The target is a HEPN domain-containing protein from Gammaproteobacteria.

Target sequence: MSVQKMHGGATHTAEEFVLAGLEASKSVENNRLVAPVMVCFAFASELFLKGELANQGIDPCKEHSLWSLYKLLPEDRKNWVRRMYVHLVGDIEKASFEREIQRWSKSFIEIRYWHDQTSKEQAYFDFSNFIPNLAISLYNAYSHIDEFPIFEFPQLRGKHIK

Starting minibinder sequence: SYEKELKKLYKELEKPFKKILKEFIKEKGYSEEEAKIVVKAAQVLFAVIHLRRKGRYKAVYELQGKNSDLIFEALDINKS

Computed backbone of the complex, before any changes:
């Protein structure tokens, strides 16, 4: 499979998952759909990173971790994503931005299996505004420039990672 | 090299963007300096879209990198 063919499919699918996450987010009150919304944006982020790597001629191989994919980006493309996040959300140090990517790097795997937990402590899903706004930053960086504004869960109004 | 291609595109856009500049000053209340920044960034972003549609990805990344400060300054101006 050519790198260019992989890129075209990944980017298009990523855009669809941003739209799906935004639509599902209309129903996140009472904690319904929070996990699916997070999964939509996490998967979109993964696919955008794969598409960007393919455009750079870098084979993303079988990486599924957001951090592993992000690390492979050239430094100028990493800075491009962070600067878009800064524009949307506010100032964030490079180390803090990378720490949040690392923190949520496996989140969609953990989200998919939370329903199987029998312990209430393990059943609670941790979420944040970070991953949705990362996905929107990636979306806007692919020449969609400023199409979607900052995202907020109603439960986390005003609580952005800076 | 994409420089000759961009010079042709920029020349074609010169008149439309001059009209946009006057409209930004008058209607949005930008200072003349702010309006120049926003218009120049818009020209660069149009060129990025043009090159991306042609699959010229290395040229896209170079153009974005060369103009990143300009682009984000313009986005910040337009946000307010």
């Amino acid at each position: 499979m050519s790198v260019q063919k992989m890129h075209g499919g990944a980017t298009h699918t990523a855009e669809e998952f941003v739209l799906a996450g935004l639509e599902a987010s209309k129903s996140v009150e009472n904690n319904r759909l929070v996990a699916p919304v997070m999964v939509c944006f996490a998967f979109a982020s993964e696919l955008f990173l794969k598409g960007e790597l393919a455009n750079q001629g870098i084979d993303p191989c079988k990486e599924h971790s957001l951090w592993s994919l992000y690390k492979l980006l050239p430094e100028d493309r990493k800075n491009w994503v962070r600067r878009m996040y800064v524009h949307l959300v506010g100032d964030i140090e490079k180390a803090s931005f990378e720490r949040e990517i690392q923190r949520w790097s496996k989140s969609f795997i953990e989200i998919r299996y939370w329903h199987d937990q029998t312990s209430k402590e393990q059943a609670y899903f941790d979420f944040s505004n970070f991953i949705p706004n990362l996905a929107i930053s990636l979306y806007n960086a692919y020449s969609h420039i400023d199409e979607f504004p900052i995202f907020e869960f109603p439960q986390l109004r005003g609580k952005h990672i800076k | 090299s994409y420089e000759k291609e961009l010079k042709k595109l920029y020349k074609e856009l010169e008149k439309p963007f001059k009209k946009i500049l006057k409209e930004f000053i008058k209607e949005k209340g930008y200072s003349e300096e702010e309006a120049k920044i926003v218009v120049k960034a818009a020209q660069v972003l149009f060129a990025v879209i043009h090159l991306r549609r042609k699959g010229r990805y290395k040229a896209v990344y170079e153009l974005q990198g060369k103009n990143s400060d300009l682009i984000f300054e313009a986005l910040d101006i337009n946000k307010s």

All structures and outcomes described here are computed predictions, plausible but not confirmed by measurement.

## Mutant 1

Q: What does S68R, in the binder's third helix, do to the starting design?

A: It lowers predicted affinity and is dropped. Neither the serine nor the arginine version is placed reliably on the target, so contacts cannot explain the difference.

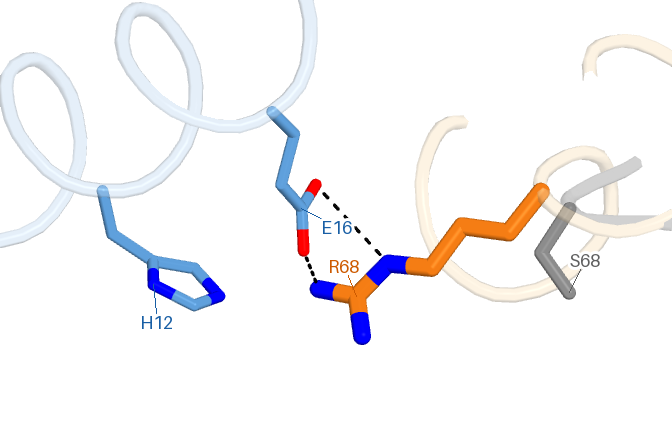
S68R near target His12 and Glu16, with the old binder laid onto the new pose, the old side chain gray, the new one orange and target residues blue. These views use one predicted model apiece and draw its polar contacts as dashes; the discussion ignores those that don't recur across predictions.

## Mutant 2

Q: How does A42G, in the binder's second helix, compare with the start?

A: Predicted affinity is about the same, and Ala42 stays. The swap removes a methyl group, and the binder's placement is uncertain with or without it.

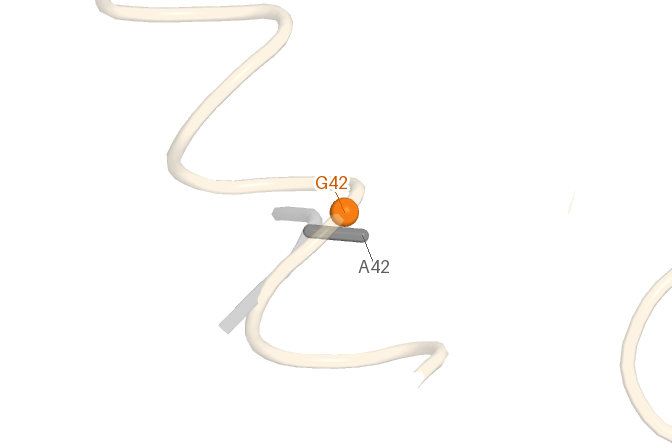
A42G, with no target residue near enough to draw.

## Mutant 3

Q: What follows from F72T in the binder's third helix?

A: The mutant scores below the start and is set aside. A small polar side chain replaces an aromatic ring, but neither version docks convincingly, so no particular contact can be blamed.

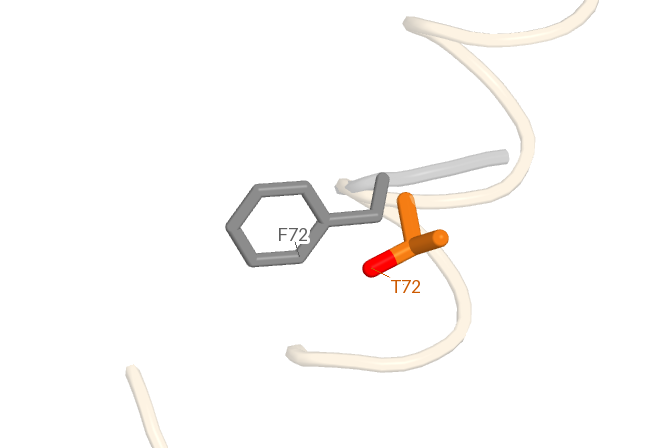
F72T, with the old binder laid onto the new pose and no target residue in range.

## Mutant 4

Q: How does the binder fare with Y61A in its third helix?

A: It is a far better predicted binder and becomes the best design so far. The previously uncertain complex now has a defined arrangement, with binder Ala61 resting against target Arg77. Tyrosine's bulky ring probably hinders a close approach that alanine's methyl group allows.

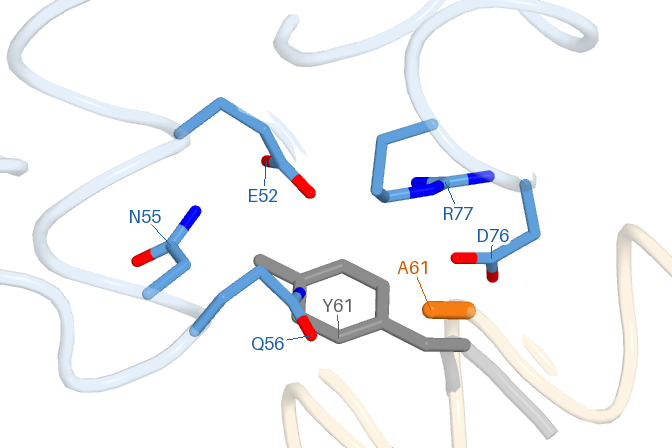
Y61A among target Glu52, Asn55, Gln56, Asp76 and Arg77.

## Mutant 5

Q: With Y61A in place, what does L75D do in the same helix?

A: Predicted affinity is far lower, so Leu75 stays. This leucine lies against target His87, whereas the aspartate version has no dependable placement. A short, charged side chain likely sacrifices nonpolar packing and is costly to bury.

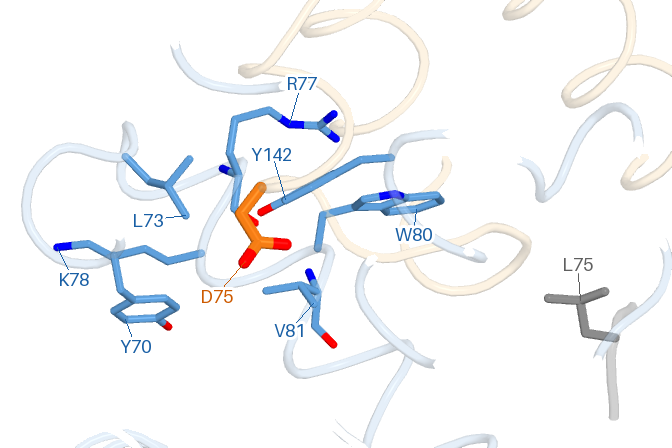
L75D laid onto the earlier pose, with target residues including Tyr70, Arg77, Trp80 and Tyr142.

## Mutant 6

Q: What is the effect of D69R/F72Y, both in the binder's third helix?

A: The pair underperforms badly in silico and is discarded. Binder Asp69 forms a salt bridge with target Arg83, and binder Phe72 nestles among target Trp80, Arg83, Met84 and His87. After the swaps, docking becomes uncertain. Arginine may repel Arg83, and tyrosine's hydroxyl may fit the patch poorly, but the two effects cannot be separated.

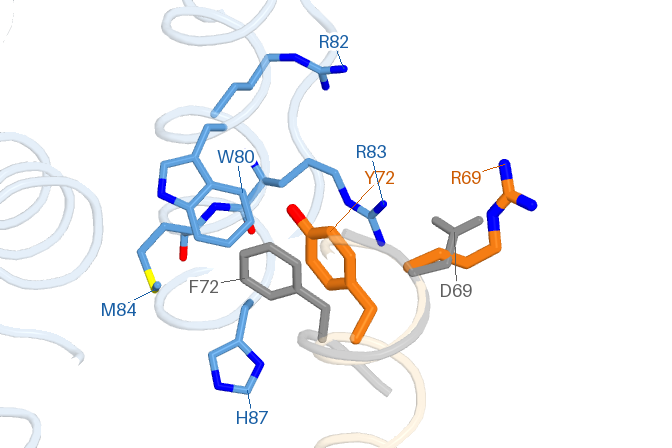
D69R/F72Y laid onto the earlier pose, beside target Trp80, Arg82, Arg83, Met84 and His87.

## Mutant 7

Q: How does K58T, early in the binder's third helix, compare?

A: It scores far below the best design so far, and Lys58 is retained. Both lysine and threonine only graze target Asn55 and Gln56, although the binder shifts position. These contacts do not explain the loss, but threonine's branched side chain may suit the helix less well.

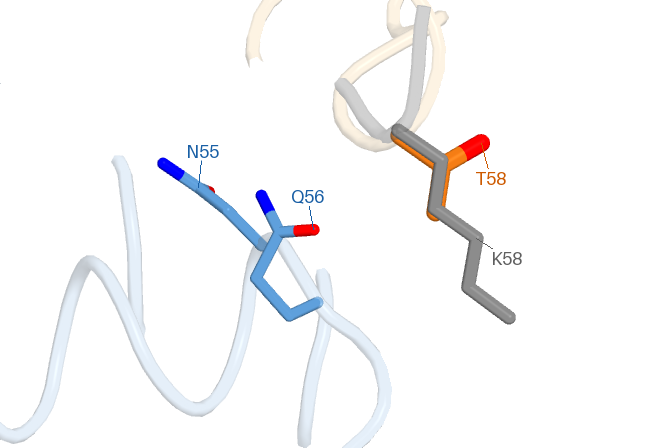
K58T beside target Asn55 and Gln56.

## Mutant 8

Q: What does I49R/K54H do in the binder's second helix?

A: It is expected to enhance affinity, and both swaps join Y61A in the best design so far. Neither position holds a consistent target contact before or after the change. The reason for the gain is therefore unclear, and neither swap can take the credit alone.

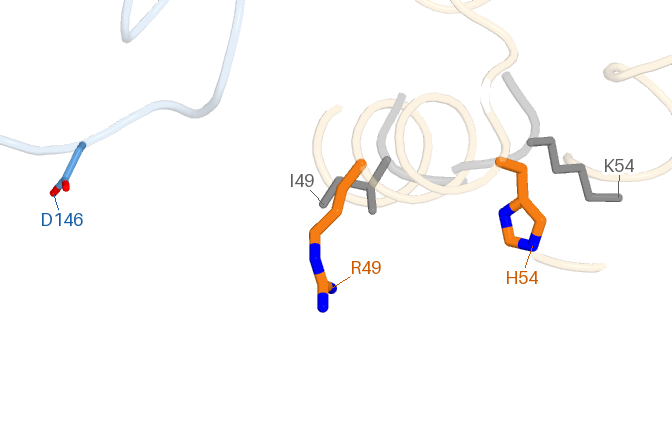
I49R/K54H with target Asp146.

## Mutant 9

Q: What comes of F72N/K79L, in the binder's third helix and the loop after it?

A: This is a much poorer predicted binder, and neither swap is kept. Beforehand, binder Phe72 sits against target Trp80, Arg83, Met84 and His87, while binder Lys79 hydrogen-bonds to the His87 backbone. The mutant finds no reliable placement. Asparagine lacks the ring's broad surface and leucine's side chain cannot hydrogen-bond, so either could be responsible.

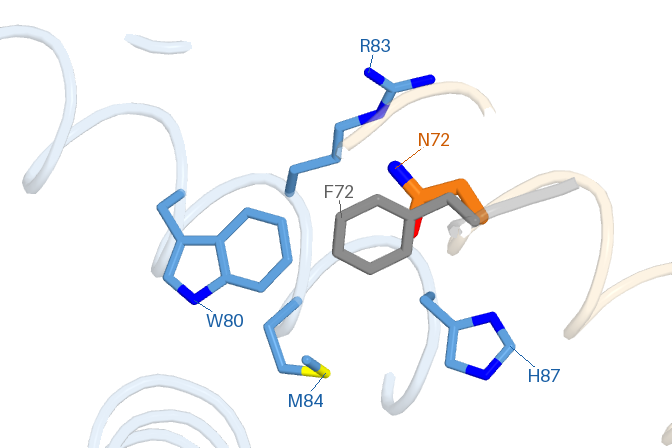
F72N laid onto the earlier pose, beside target Trp80, Arg83, Met84 and His87.

## Mutant 10

Q: How does A61Y, in the binder's third helix, fare alongside I49R/K54H?

A: Predicted affinity falls sharply, so Ala61 remains. Tyrosine keeps alanine's contact with target Arg77 and adds packing and hydrogen bonds with target Glu52 and Gln56. However, the binder moves, losing the backbone hydrogen bond between its Tyr57 and target Gln56 and the bond between its Gln64 and target Trp80. Making room for the ring seems to cost more than its contacts repay.

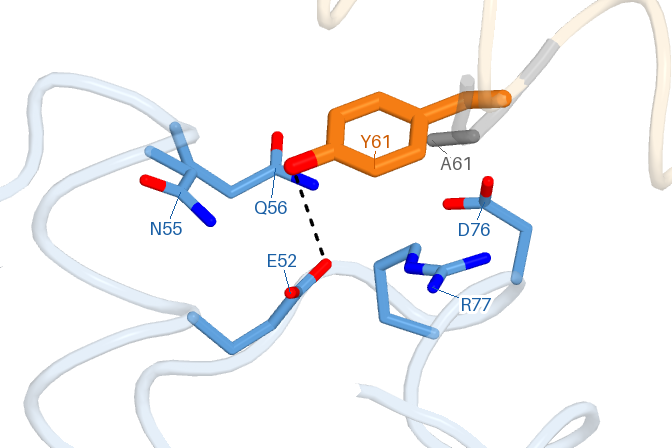
A61Y among target Glu52, Asn55, Gln56, Asp76 and Arg77.

## Mutant 11

Q: What about A61S at the same binder position?

A: It underperforms alanine in silico and is not adopted. Serine still touches target Arg77 and adds a hydrogen bond to target Gln56, while binder Phe46 gains contact with target Lys159. Yet binder Tyr57 loses its backbone hydrogen bond to Gln56, and binder Ser68 loses its packing against target Trp80. Together with the tyrosine results, this suggests the site prefers a side chain that is both small and nonpolar.

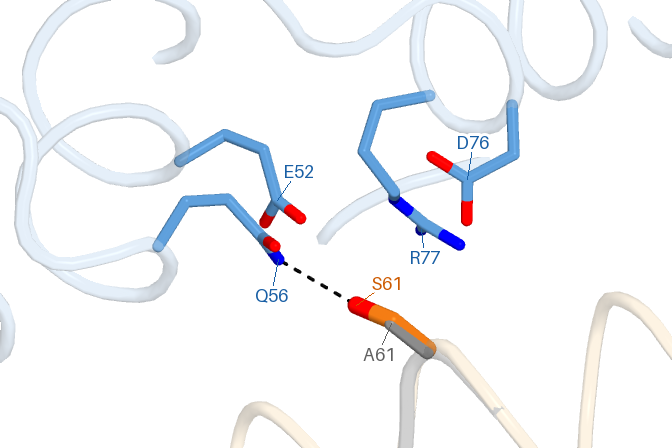
A61S near target Glu52, Gln56, Asp76 and Arg77, with the old binder laid onto the new pose.

## Mutant 12

Q: How does the binder respond to R52V/K79E, in its second helix and terminal loop?

A: The pair is expected to reduce affinity greatly and is dropped. Binder Arg52 brushes target Ala141, Tyr142 and Ser143, whereas valine makes no lasting contact. Binder Glu79 touches target His87 but lacks lysine's hydrogen bond to its backbone, and the binder repositions. Losing that bond or losing positive charge may matter, but neither swap is tested alone.

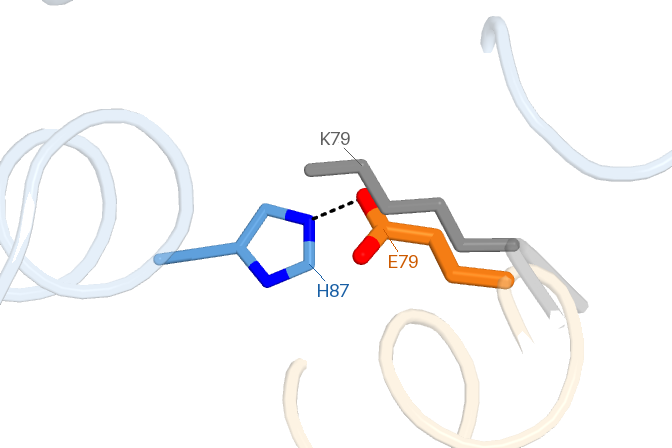
K79E beside target His87, with the old binder laid onto the new pose.

## Mutant 13

Q: What does F24L do in the binder's first helix?

A: It scores above the best design so far and is carried forward. Phe24 has no persistent target contact, and leucine only skims target Phe153. Elsewhere, binder Val38, Ala41 and Ala42 gain packing against target Ile150, Phe151 and Phe153, respectively. The smaller side chain may let this hydrophobic target loop settle against the second helix.

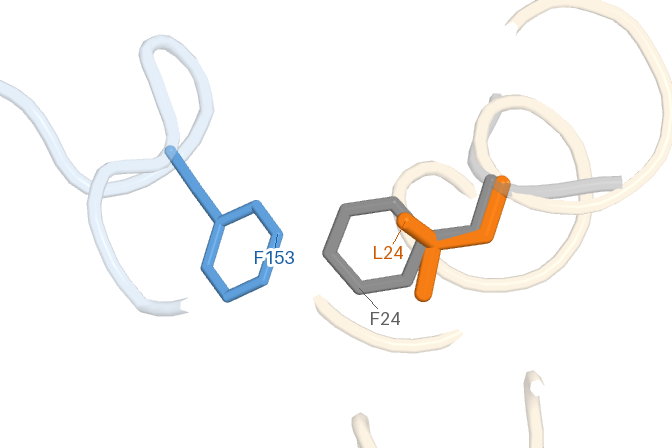
F24L beside target Phe153, with the old binder laid onto the new pose.

## Mutant 14

Q: With F24L included, how does R53I fare in the binder's second helix?

A: Predicted affinity is much lower, and Arg53 stays. Neither side chain engages the target consistently, but the binder shifts, and its Val38, Ala41 and Ala42 lose their contacts with the target loop. The effect appears to be indirect.

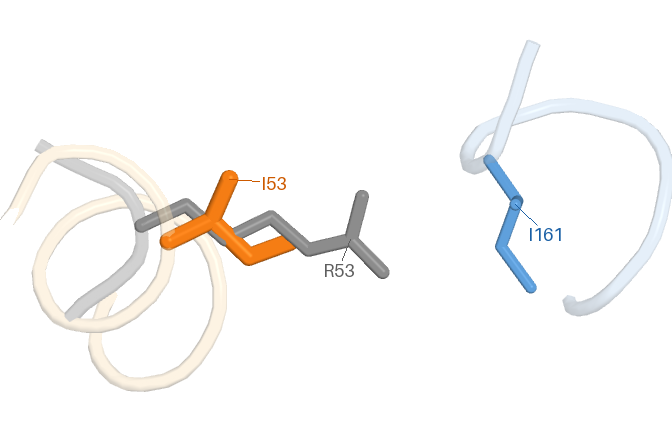
R53I near target Ile161.

## Mutant 15

Q: What does R53K do at the same binder position?

A: It gives a poorer predicted binder and is left out. Like arginine, lysine is positive and holds no regular target contact, yet the packing of binder Val38, Ala41 and Ala42 disappears again. Charge alone seems insufficient, though the contacts do not show why arginine is preferred.

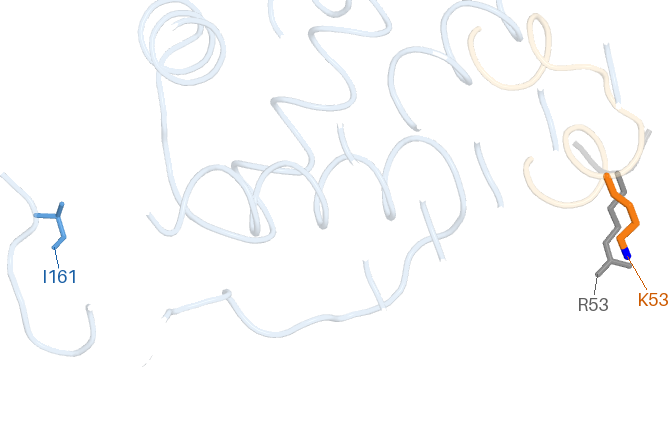
R53K near target Ile161.

## Mutant 16

Q: What is the effect of Q64A in the binder's third helix?

A: The mutant scores far below the best design so far, so Gln64 is kept. Glutamine hydrogen-bonds to target Arg77 and Trp80 and lies against Trp80, while alanine retains only the packing. Binder Tyr57 also loses its backbone hydrogen bond to target Gln56, and binder Leu75 parts from target Ile145. Target Asp146 gains packing from binder Arg49 and a salt bridge from binder Arg52, apparently too little to compensate. Glutamine's hydrogen bonds probably help position the helix.

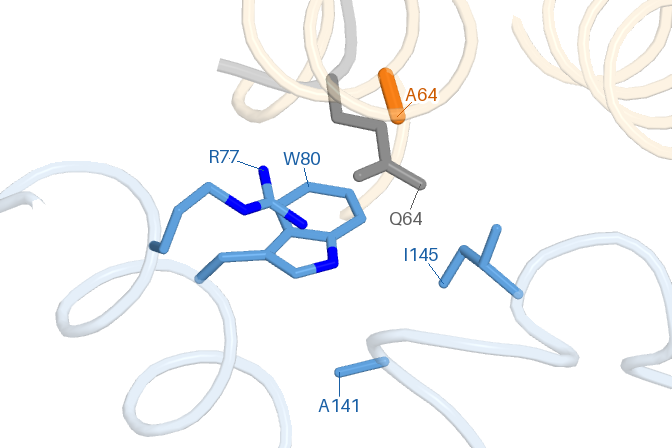
Q64A among target Arg77, Trp80, Ala141 and Ile145.

## The resulting design

The best design overall carries F24L/I49R/K54H/Y61A. It is a far better predicted binder than the start, with a confidently modelled interface.

Final sequence: SYEKELKKLYKELEKPFKKILKELIKEKGYSEEEAKIVVKAAQVLFAVRHLRRHGRYKAVAELQGKNSDLIFEALDINKS

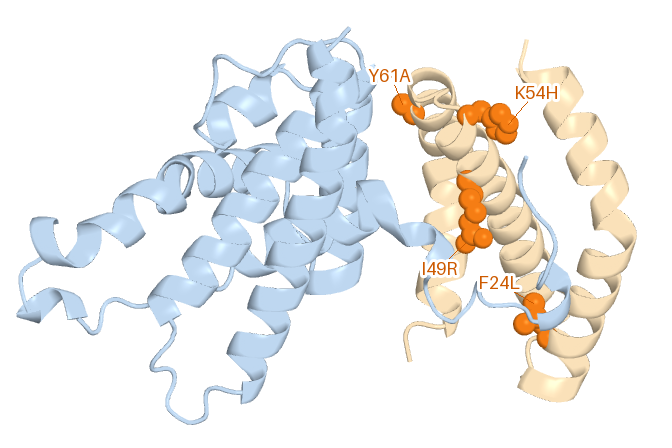
The whole final complex, with the target pale blue, the binder pale orange and the side chains of F24L/I49R/K54H/Y61A as orange spheres.

## What this target wants

Along the binder's third helix, the predictions favor small, nonpolar Ala61 against target Arg77 and hydrogen-bonding Gln64 at target Arg77 and Trp80. They also favor hydrophobic Leu75 against target His87, Ile145, Phe148 and Phe151. Paired swaps give less direct support for acidic Asp69 opposite target Arg83, aromatic Phe72 on the patch around target Trp80 and Met84, and Lys79 donating a hydrogen bond to the target His87 backbone.

The binder's other helices offer nonpolar side chains, including Ile20, Val38, Ala41, Ala42, Leu45 and Phe46, to the target stretch from Ile145 to Ile161, with leucine preferred over phenylalanine at binder position 24. In the final model, binder Arg49 forms a salt bridge with target Asp146 and binder His54 hydrogen-bonds to the target Lys162 backbone, though their separate contributions are unknown.

On the binder, the predictions argue against bulk or polarity at position 61, a negative charge at 75 and trimming Gln64 to alanine. They also favor keeping Arg53 and Lys58, even though these make little or no direct contact with the target.